Engineering an antibody Fv against the PLK4 cryptic POLO box 1 domain

The target was the cryptic POLO box 1 (CPB1) domain of the serine/threonine-protein kinase PLK4 from Aedes aegypti.

Target sequence: KKRLDIPPLNTARLLPNRHKTKNAILSIRSSGEVVLEFIKFKTRYKENRVVDVCRISSDGLRFVLYHPDGGKGVPIEEEPPDLPPGGADSIFSYENLPEKHWKKYQYAARFVQMVKAK

Starting Fv, numbered sequentially along each chain: VH: QVQLQQSGPRLVRPSQTLSLTCAISGDSISSENVVLSWIRQSPSRGLEWLGRTYYRGRWHDDYAVSVKSRITVNPDTSRNQFTLQLNSVTPEDTALYYCARNSDDDILRFGVLGYWGQGTLVTVSS VL: QSALTQPASVSGSPGQSITISCTGTSSDIGYFNAVSWYQQHPDKAPKVLLYEVDERPSGVSSRFSGSKSGNTASLTISGLQAEDQADYHCSSLTKSMKLVFGGGTKLTVL

Predicted structure:
Amino acid sequence: KKRLDIPPLNTARLLPNRHKTKNAILSIRSSGEVVLEFIKFKTRYKENRVVDVCRISSDGLRFVLYHPDGGKGVPIEEEPPDLPPGGADSIFSYENLPEKHWKKYQYAARFVQMVKAK
Amino acid sequence: QVQLQQSGPRLVRPSQTLSLTCAISGDSISSENVVLSWIRQSPSRGLEWLGRTYYRGRWHDDYAVSVKSRITVNPDTSRNQFTLQLNSVTPEDTALYYCARNSDDDILRFGVLGYWGQGTLVTVSS
Amino acid sequence: QSALTQPASVSGSPGQSITISCTGTSSDIGYFNAVSWYQQHPDKAPKVLLYEVDERPSGVSSRFSGSKSGNTASLTISGLQAEDQADYHCSSLTKSMKLVFGGGTKLTVL
Repeated sequence: KKRLDIPPLNTARLLPNRHKTKNAILSIRSSGEVVLEFIKFKTRYKENRVVDVCRISSDGLRFVLYHPDGGKGVPIEEEPPDLPPGGADSIFSYENLPEKHWKKYQYAARFVQMVKAK
Repeated sequence: QVQLQQSGPRLVRPSQTLSLTCAISGDSISSENVVLSWIRQSPSRGLEWLGRTYYRGRWHDDYAVSVKSRITVNPDTSRNQFTLQLNSVTPEDTALYYCARNSDDDILRFGVLGYWGQGTLVTVSS
Repeated sequence: QSALTQPASVSGSPGQSITISCTGTSSDIGYFNAVSWYQQHPDKAPKVLLYEVDERPSGVSSRFSGSKSGNTASLTISGLQAEDQADYHCSSLTKSMKLVFGGGTKLTVL
């Protein structure tokens, strides 16, 4: 069976970084936190909006997920969207991360490795 | 609709420089979503990735170890095109050359080639 | 001397399933789960069938599926059809973020 078989990411000693793609913005914050902002074009608003946010701790062991404005999304800004007033939708440890979120974690880990390699 | 159109000579003499051009429509080559690659294909070696160029604050490049001493990939933003230059060619460089752009599905941009040019067969011979 | 090893050829009859393997070193294929498969018909450029081991782009038939175990990835084509006769190439993102390809597999539909 398929499992999360990559080691935890770690951003120790890495400088802040921001990597924009068509469908996502990946960043390392000054705190070392890795943030993934997932983008969809919203026909109702006729613009690209951030609809999912994942935050991963600097040591790679804590994963936080939320959906800005209840999934309607928010406009793209220089800073990632804040947590909603009610808090995160989900918080997981690396050890207990559900399979449906493994690809998100893998994207973050690949991004961190890309930053380390340059 | 992203489209890639290749041009360049089909015959190059040994020791000369192979030079090919790829023009992109439907996308800006300086967009930070875009990674542009050259690939070649021969019966004996199959598909072989040669290198890439992309814009992120400045132009970056990355080349396959096998050709890095002889290859340059140059963007031309004014014409929305990029070129391959491969120096000191030999008959082993005879191949069908493709330019390519990353897939829109590829979140990290480097792993999946979603758009390909039509191919240019380049023969290196005396 | 392709970085990734594929069988040179494979054949099957209409309606059958076939599997094409793709194997490399851990640094070439085993470090990330970033394996892609391309289909190439004669005189045409390759077309993406799968990426990220098992993800299908929009418009690609569910008859194409992928898997990976250790340093070996596999493409499976179920319900084989005449139009599947083509060359198939695997690729992977290496640990150093370079792209490598297999040598290609010619699929013949009997």

Every structure and outcome described here was computed, and none was measured.

1. The first candidate combined VH p.Asp104His/p.Phe110Glu with VL p.Glu55Tyr. The original residues had, respectively, salt-bridged target Lys22, touched target Met114 and salt-bridged target Lys103. Predicted binding was about unchanged, so the starting Fv remained the current lead. Both VH positions lost steady contact, while the tyrosine rested against target Lys103. The pose shifted, and new contacts, including a hydrogen bond from VH Tyr54 to target Lys118, may have compensated.

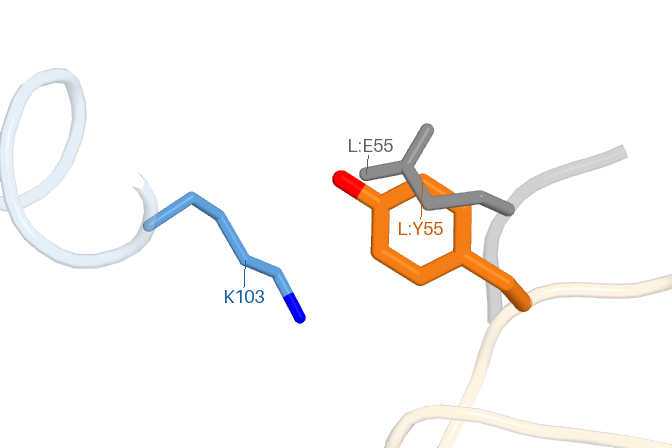
VL p.Glu55Tyr is shown with the old side chain gray, the new one orange and target Lys103 blue. The close-ups each come from a single predicted structure, whose polar contacts are dashed; the text counts only contacts that most of the models share.

2. VH p.Glu32Tyr/p.Ile107Gln was paired with VL p.Glu55Gln. VH Glu32 had grazed target Lys20, VH Ile107 had nestled against target Ala24, Phe38 and Tyr107, and VL Glu55 had paired with target Lys103. Predicted binding was far weaker. No reliable pose emerged, but losing both a hydrophobic contact and a salt bridge was a plausible cause.

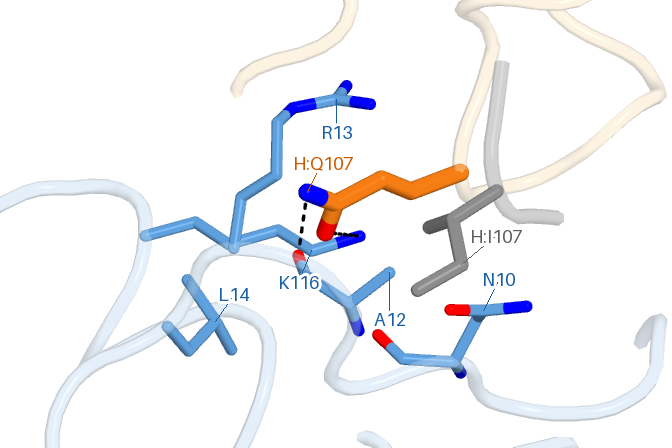
VH p.Ile107Gln, with the old binder overlaid on the new pose, appears near target Asn10, Ala12, Arg13, Leu14 and Lys116.

3. VH p.Ile107Tyr and VL p.Asn33Trp/p.Lys95Tyr replaced the same isoleucine and two peripheral residues. VL Asn33 had brushed target Asp5, Gln106 and Arg110, and VL Lys95 had just reached target Gln113. The combination was predicted to weaken binding. Yet VH Tyr107 kept the isoleucine's partners, the tryptophan met target Lys103 and Gln106, and VL Tyr95 hydrogen-bonded to target Gln113. These contacts did not explain the decline.

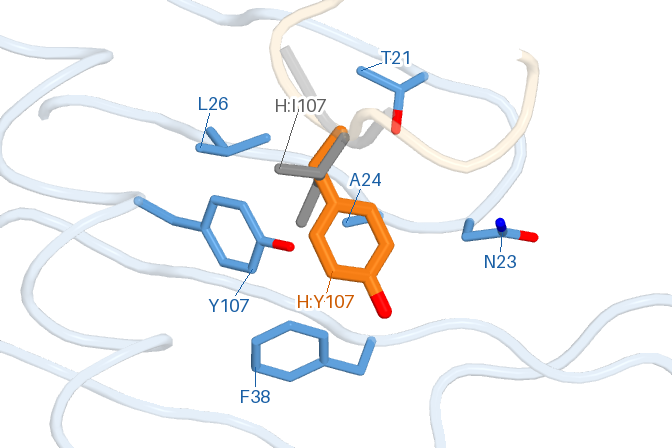
VH p.Ile107Tyr is shown with target Asn23, Ala24, Phe38 and Tyr107.

4. VH p.Ile107Val alone shortened the CDR-H3 side chain facing target Ala24, Phe38 and Tyr107. This candidate was predicted to bind more weakly. Its placement was uncertain, though valine may have filled the hydrophobic patch less completely.

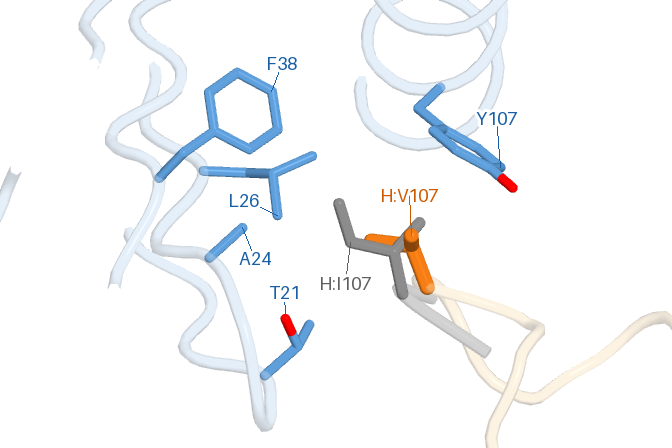
VH p.Ile107Val appears beside target Ala24, Leu26, Phe38 and Tyr107.

5. VH p.Ile107Pro put a cyclic residue at that same hydrophobic contact. It was predicted to destabilize the complex. The model gave no dependable pose; proline's short reach or constrained backbone may have suited the loop poorly.

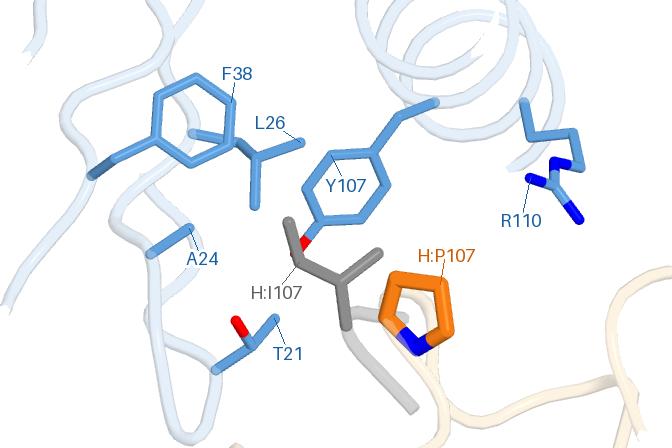
VH p.Ile107Pro is drawn with target Ala24, Phe38, Tyr107 and Arg110.

6. In VH p.Asn33Asp/p.Asp105Leu/p.Ile107Val, the valine returned with two companions. VH Asn33 had contacted target Thr21 and Lys22, whereas VH Asp105 had lacked a steady partner. Predicted binding stayed about level. The valine retained only target Tyr107, the new aspartate held the backbone of target Lys22, and the leucine remained free. The companions apparently offset the valine's cost, but the candidate was not retained.

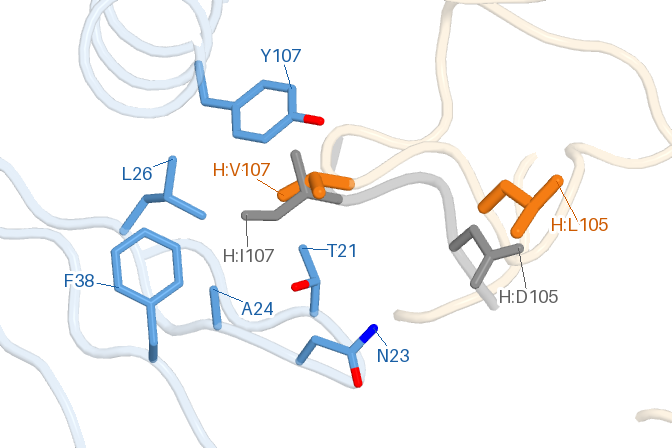
VH p.Asp105Leu/p.Ile107Val is shown with target Thr21, Asn23, Ala24, Phe38 and Tyr107.

7. VL p.Ala34Thr enlarged a CDR-L1 residue in glancing contact with target Arg110. Weaker binding was predicted. Without a trustworthy pose, crowding by the branched side chain was only a possible explanation.

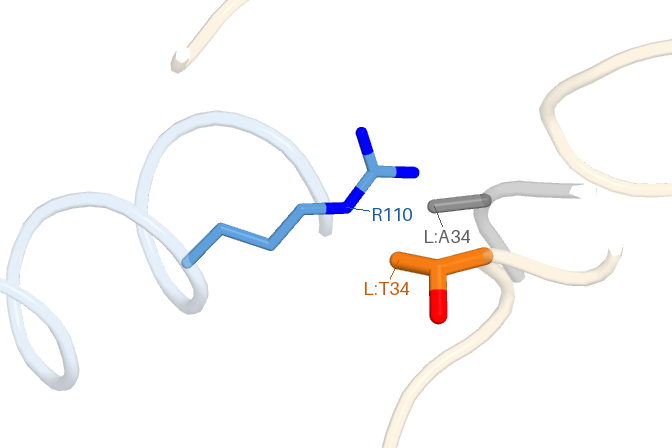
VL p.Ala34Thr appears beside target Arg110.

8. VL p.Glu55Ile removed a CDR-L2 carboxylate that had salt-bridged target Lys103. The substitution was predicted to destabilize the complex greatly, and the Fv could not be placed reliably. The charge pair probably mattered, although candidate 1 had tolerated tyrosine here alongside other substitutions and a shifted pose.

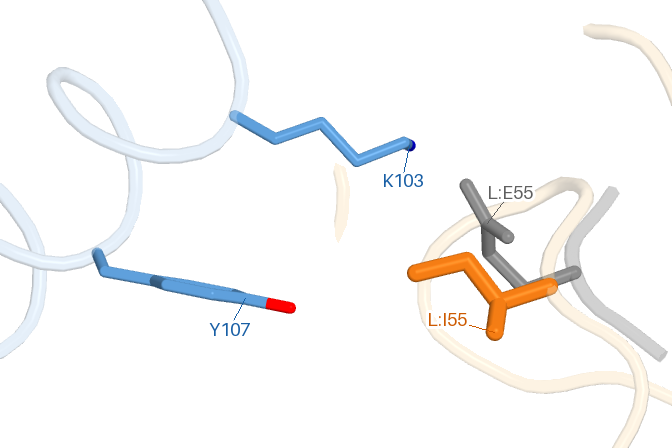
VL p.Glu55Ile is drawn with target Lys103 and Tyr107.

9. VL p.Glu52Gln neutralized another CDR-L2 acid, which had salt-bridged target Arg110 and contacted target Lys103 and Tyr107. Predicted binding was probably weaker. Glutamine hydrogen-bonded to target Gln106 and Arg110, perhaps an incomplete replacement for the ionic attraction.

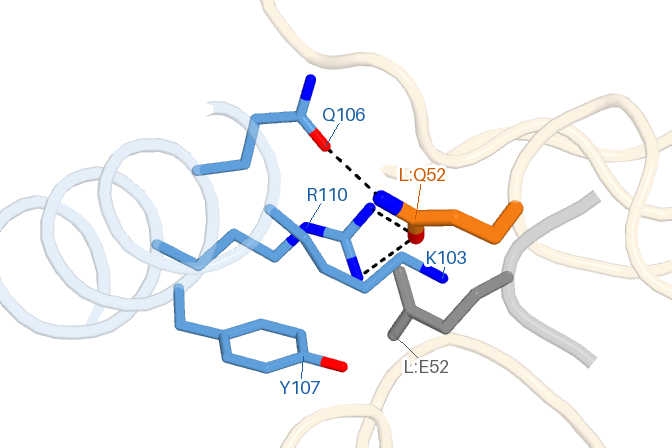
VL p.Glu52Gln is shown with target Lys103, Gln106, Tyr107 and Arg110.

10. VL p.Asn33Asp added a charge where CDR-L1 had only skimmed target Asp5, Gln106 and Arg110. The candidate was predicted to bind more tightly and became the current lead. The aspartate's side chain hydrogen-bonded to target Gln106, and its backbone to target Gln106 and Arg110. An acid likely suited this target helix, which presented the basic Lys103 and Arg110.

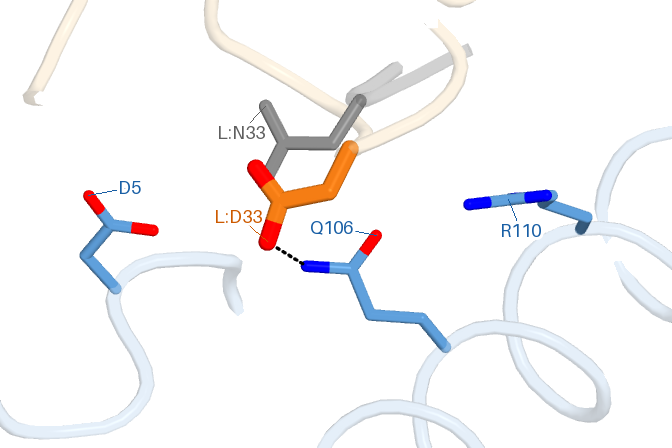
VL p.Asn33Asp appears with target Asp5, Gln106 and Arg110.

11. On that background, VL p.Glu52Tyr replaced the acid paired with target Arg110. This was predicted to weaken binding. The ring lay against target Tyr107 and Arg110, the pose moved, and VH Phe110 left target Met114. As with glutamine, loss of the salt bridge was the likely cost.

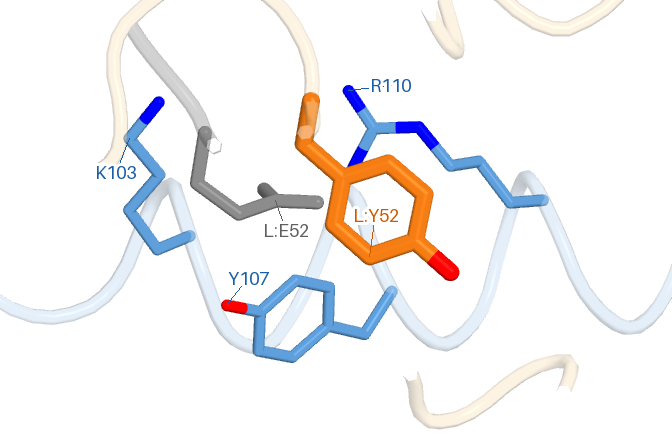
VL p.Glu52Tyr is drawn with target Lys103, Tyr107 and Arg110.

12. VH p.Arg56Ser shortened a CDR-H2 residue that had hydrogen-bonded to target Asn17, His19 and the Arg18 backbone. Predicted binding was stronger, and the substitution joined VL p.Asn33Asp in the current lead. Serine scarcely reached target Arg18, so contacts did not account for the gain. Removing a positive charge near a basic surface may have helped.

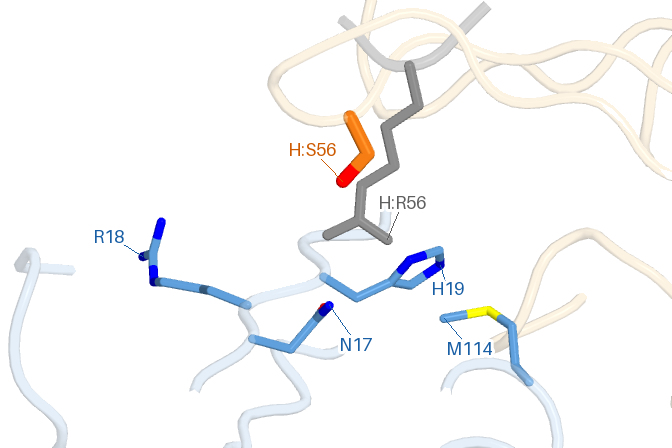
VH p.Arg56Ser is shown with target Asn17, Arg18, His19 and Met114.

13. VL p.Tyr31Phe removed the hydroxyl from a CDR-L1 ring resting on target Pro7. The resulting Fv was predicted to bind more weakly. The ring contact survived, leaving no clear local explanation, although VH Asn33 lost its hold on target Lys22.

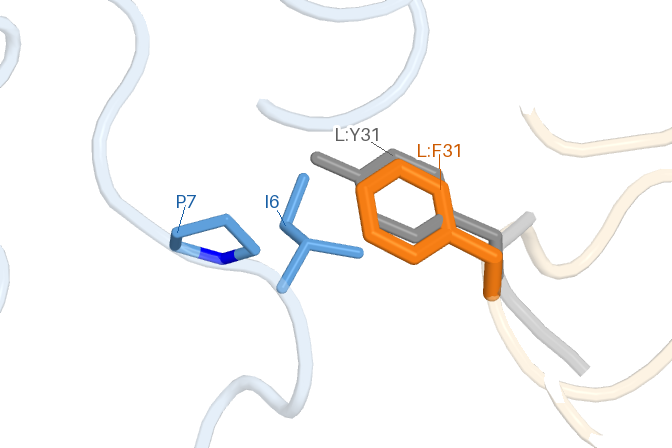
VL p.Tyr31Phe appears beside target Ile6 and Pro7.

14. VH p.Leu108Val trimmed a CDR-H3 side chain lodged against target Leu26, Arg110 and Phe111. Predicted binding hardly changed, and leucine was kept. Valine touched target Tyr107 and Arg110, suggesting that a smaller hydrophobic residue could serve as other contacts adjusted.

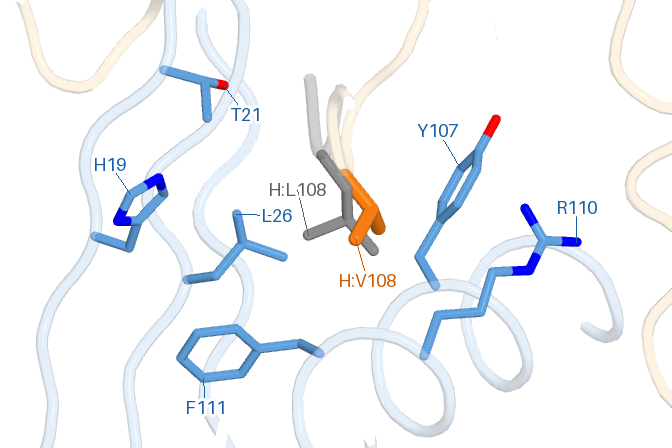
VH p.Leu108Val is drawn with target Leu26, Tyr107, Arg110 and Phe111.

15. VH p.Arg109Thr replaced a CDR-H3 residue that had hydrogen-bonded to target His19 and touched target Thr21. With predicted binding about the same, the current lead stood. Threonine found no steady partner, but VH Asn33 picked up both target residues, possibly compensating.

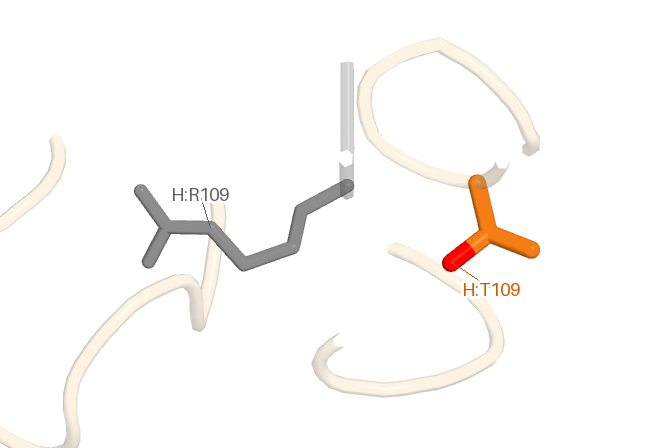
VH p.Arg109Thr is shown with the old binder overlaid on the new pose and no target residue close enough to draw.

16. VH p.Ser56Tyr/p.Gly57Tyr was combined with VL p.Ser96Asn. The VH and VL serines had lightly touched target Arg18 and Ala117, respectively, and the glycine had made no lasting contact. Predicted binding was far stronger, and all three substitutions entered the current lead. In a shifted pose, both tyrosines hydrogen-bonded to target Asn17 and leaned against target Lys118, with VH Tyr56 also covering target His19 and Met114. VL Asn96 merely grazed target Gln113. The rings plausibly added both packing surface and polar bonds, although no substitution was tested alone.

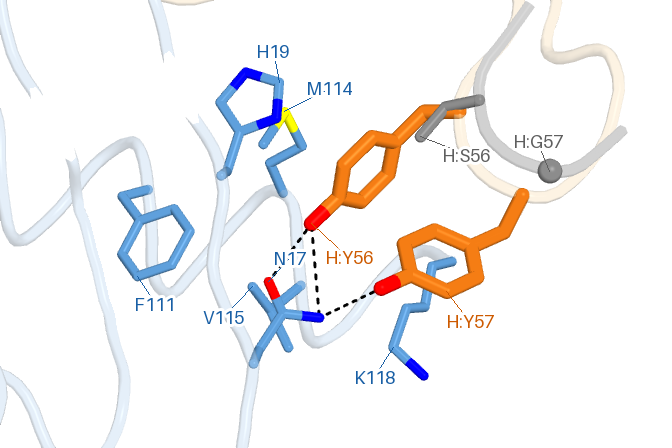
VH p.Ser56Tyr/p.Gly57Tyr, with the old binder overlaid on the new pose, appears with target Asn17, His19, Met114 and Lys118.

17. VH p.Tyr57Trp/p.Arg58Leu/p.His60Ser altered the same CDR-H2 loop. The tyrosine had engaged target Asn17 and Lys118, the arginine had hydrogen-bonded to the backbone of target Ala117, and the histidine had touched target Lys118. The set was predicted to weaken binding greatly. The pose shifted and none of the replacements held a steady contact, suggesting that the loop had lost its grip on this patch.

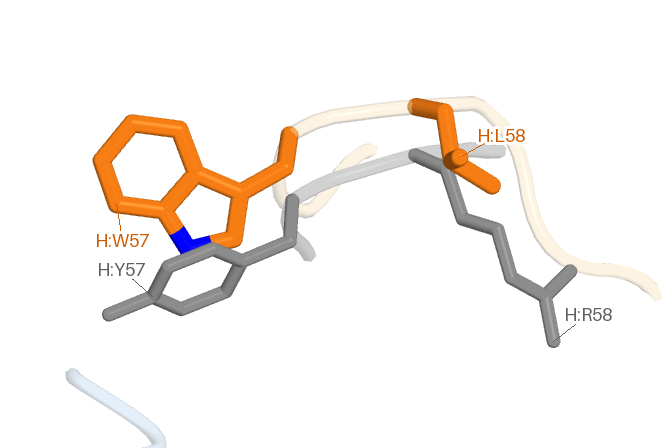
VH p.Tyr57Trp/p.Arg58Leu is shown with the old binder overlaid on the new pose and no target residue within drawing distance.

Candidate 16 was the best overall, with a confidently modelled interface and far stronger predicted binding than the starting Fv. Relative to that start, it carried VH p.Arg56Tyr/p.Gly57Tyr and VL p.Asn33Asp/p.Ser96Asn.

Final sequence: VH: QVQLQQSGPRLVRPSQTLSLTCAISGDSISSENVVLSWIRQSPSRGLEWLGRTYYYYRWHDDYAVSVKSRITVNPDTSRNQFTLQLNSVTPEDTALYYCARNSDDDILRFGVLGYWGQGTLVTVSS VL: QSALTQPASVSGSPGQSITISCTGTSSDIGYFDAVSWYQQHPDKAPKVLLYEVDERPSGVSSRFSGSKSGNTASLTISGLQAEDQADYHCSSLTKNMKLVFGGGTKLTVL

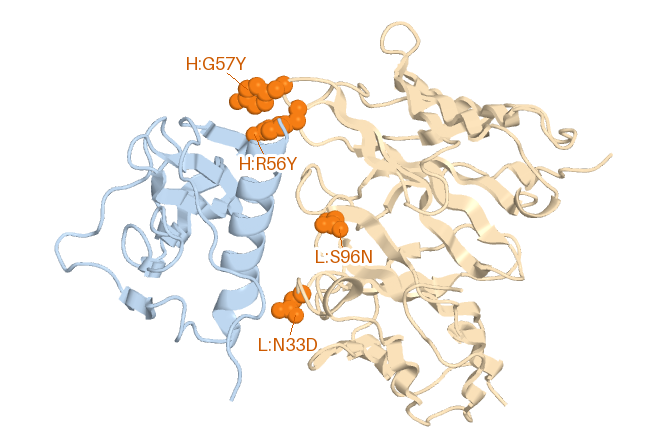
The whole final complex is shown with the target pale blue, the binder pale orange and side chains differing from the start as orange spheres.

The predictions favored acidic VL residues along the target's basic helix: VL Asp33 at target Gln106, VL Glu52 at target Arg110, and VL Asp54 and Glu55 at target Lys103. In CDR-H3, they favored hydrophobic side chains, with VH Ile107 finishing against target His19 and Met114, and VH Leu108 against target Leu26, Tyr107, Phe111 and Met114. In CDR-H2, the preferred design placed tyrosines at VH 56 and 57, supported by VH Arg58 and His60, around target Asn17, Ala117 and Lys118.

The predictions argued against arginine at VH 56, against replacing VH Tyr57, Arg58 and His60 together, and against enlarging VL Ala34 to threonine or removing the hydroxyl of VL Tyr31. They also favored keeping VL Glu52 charged and leaving VH Ile107 and VL Glu55 in place, since replacements at those last two positions broke even only in combination with other substitutions.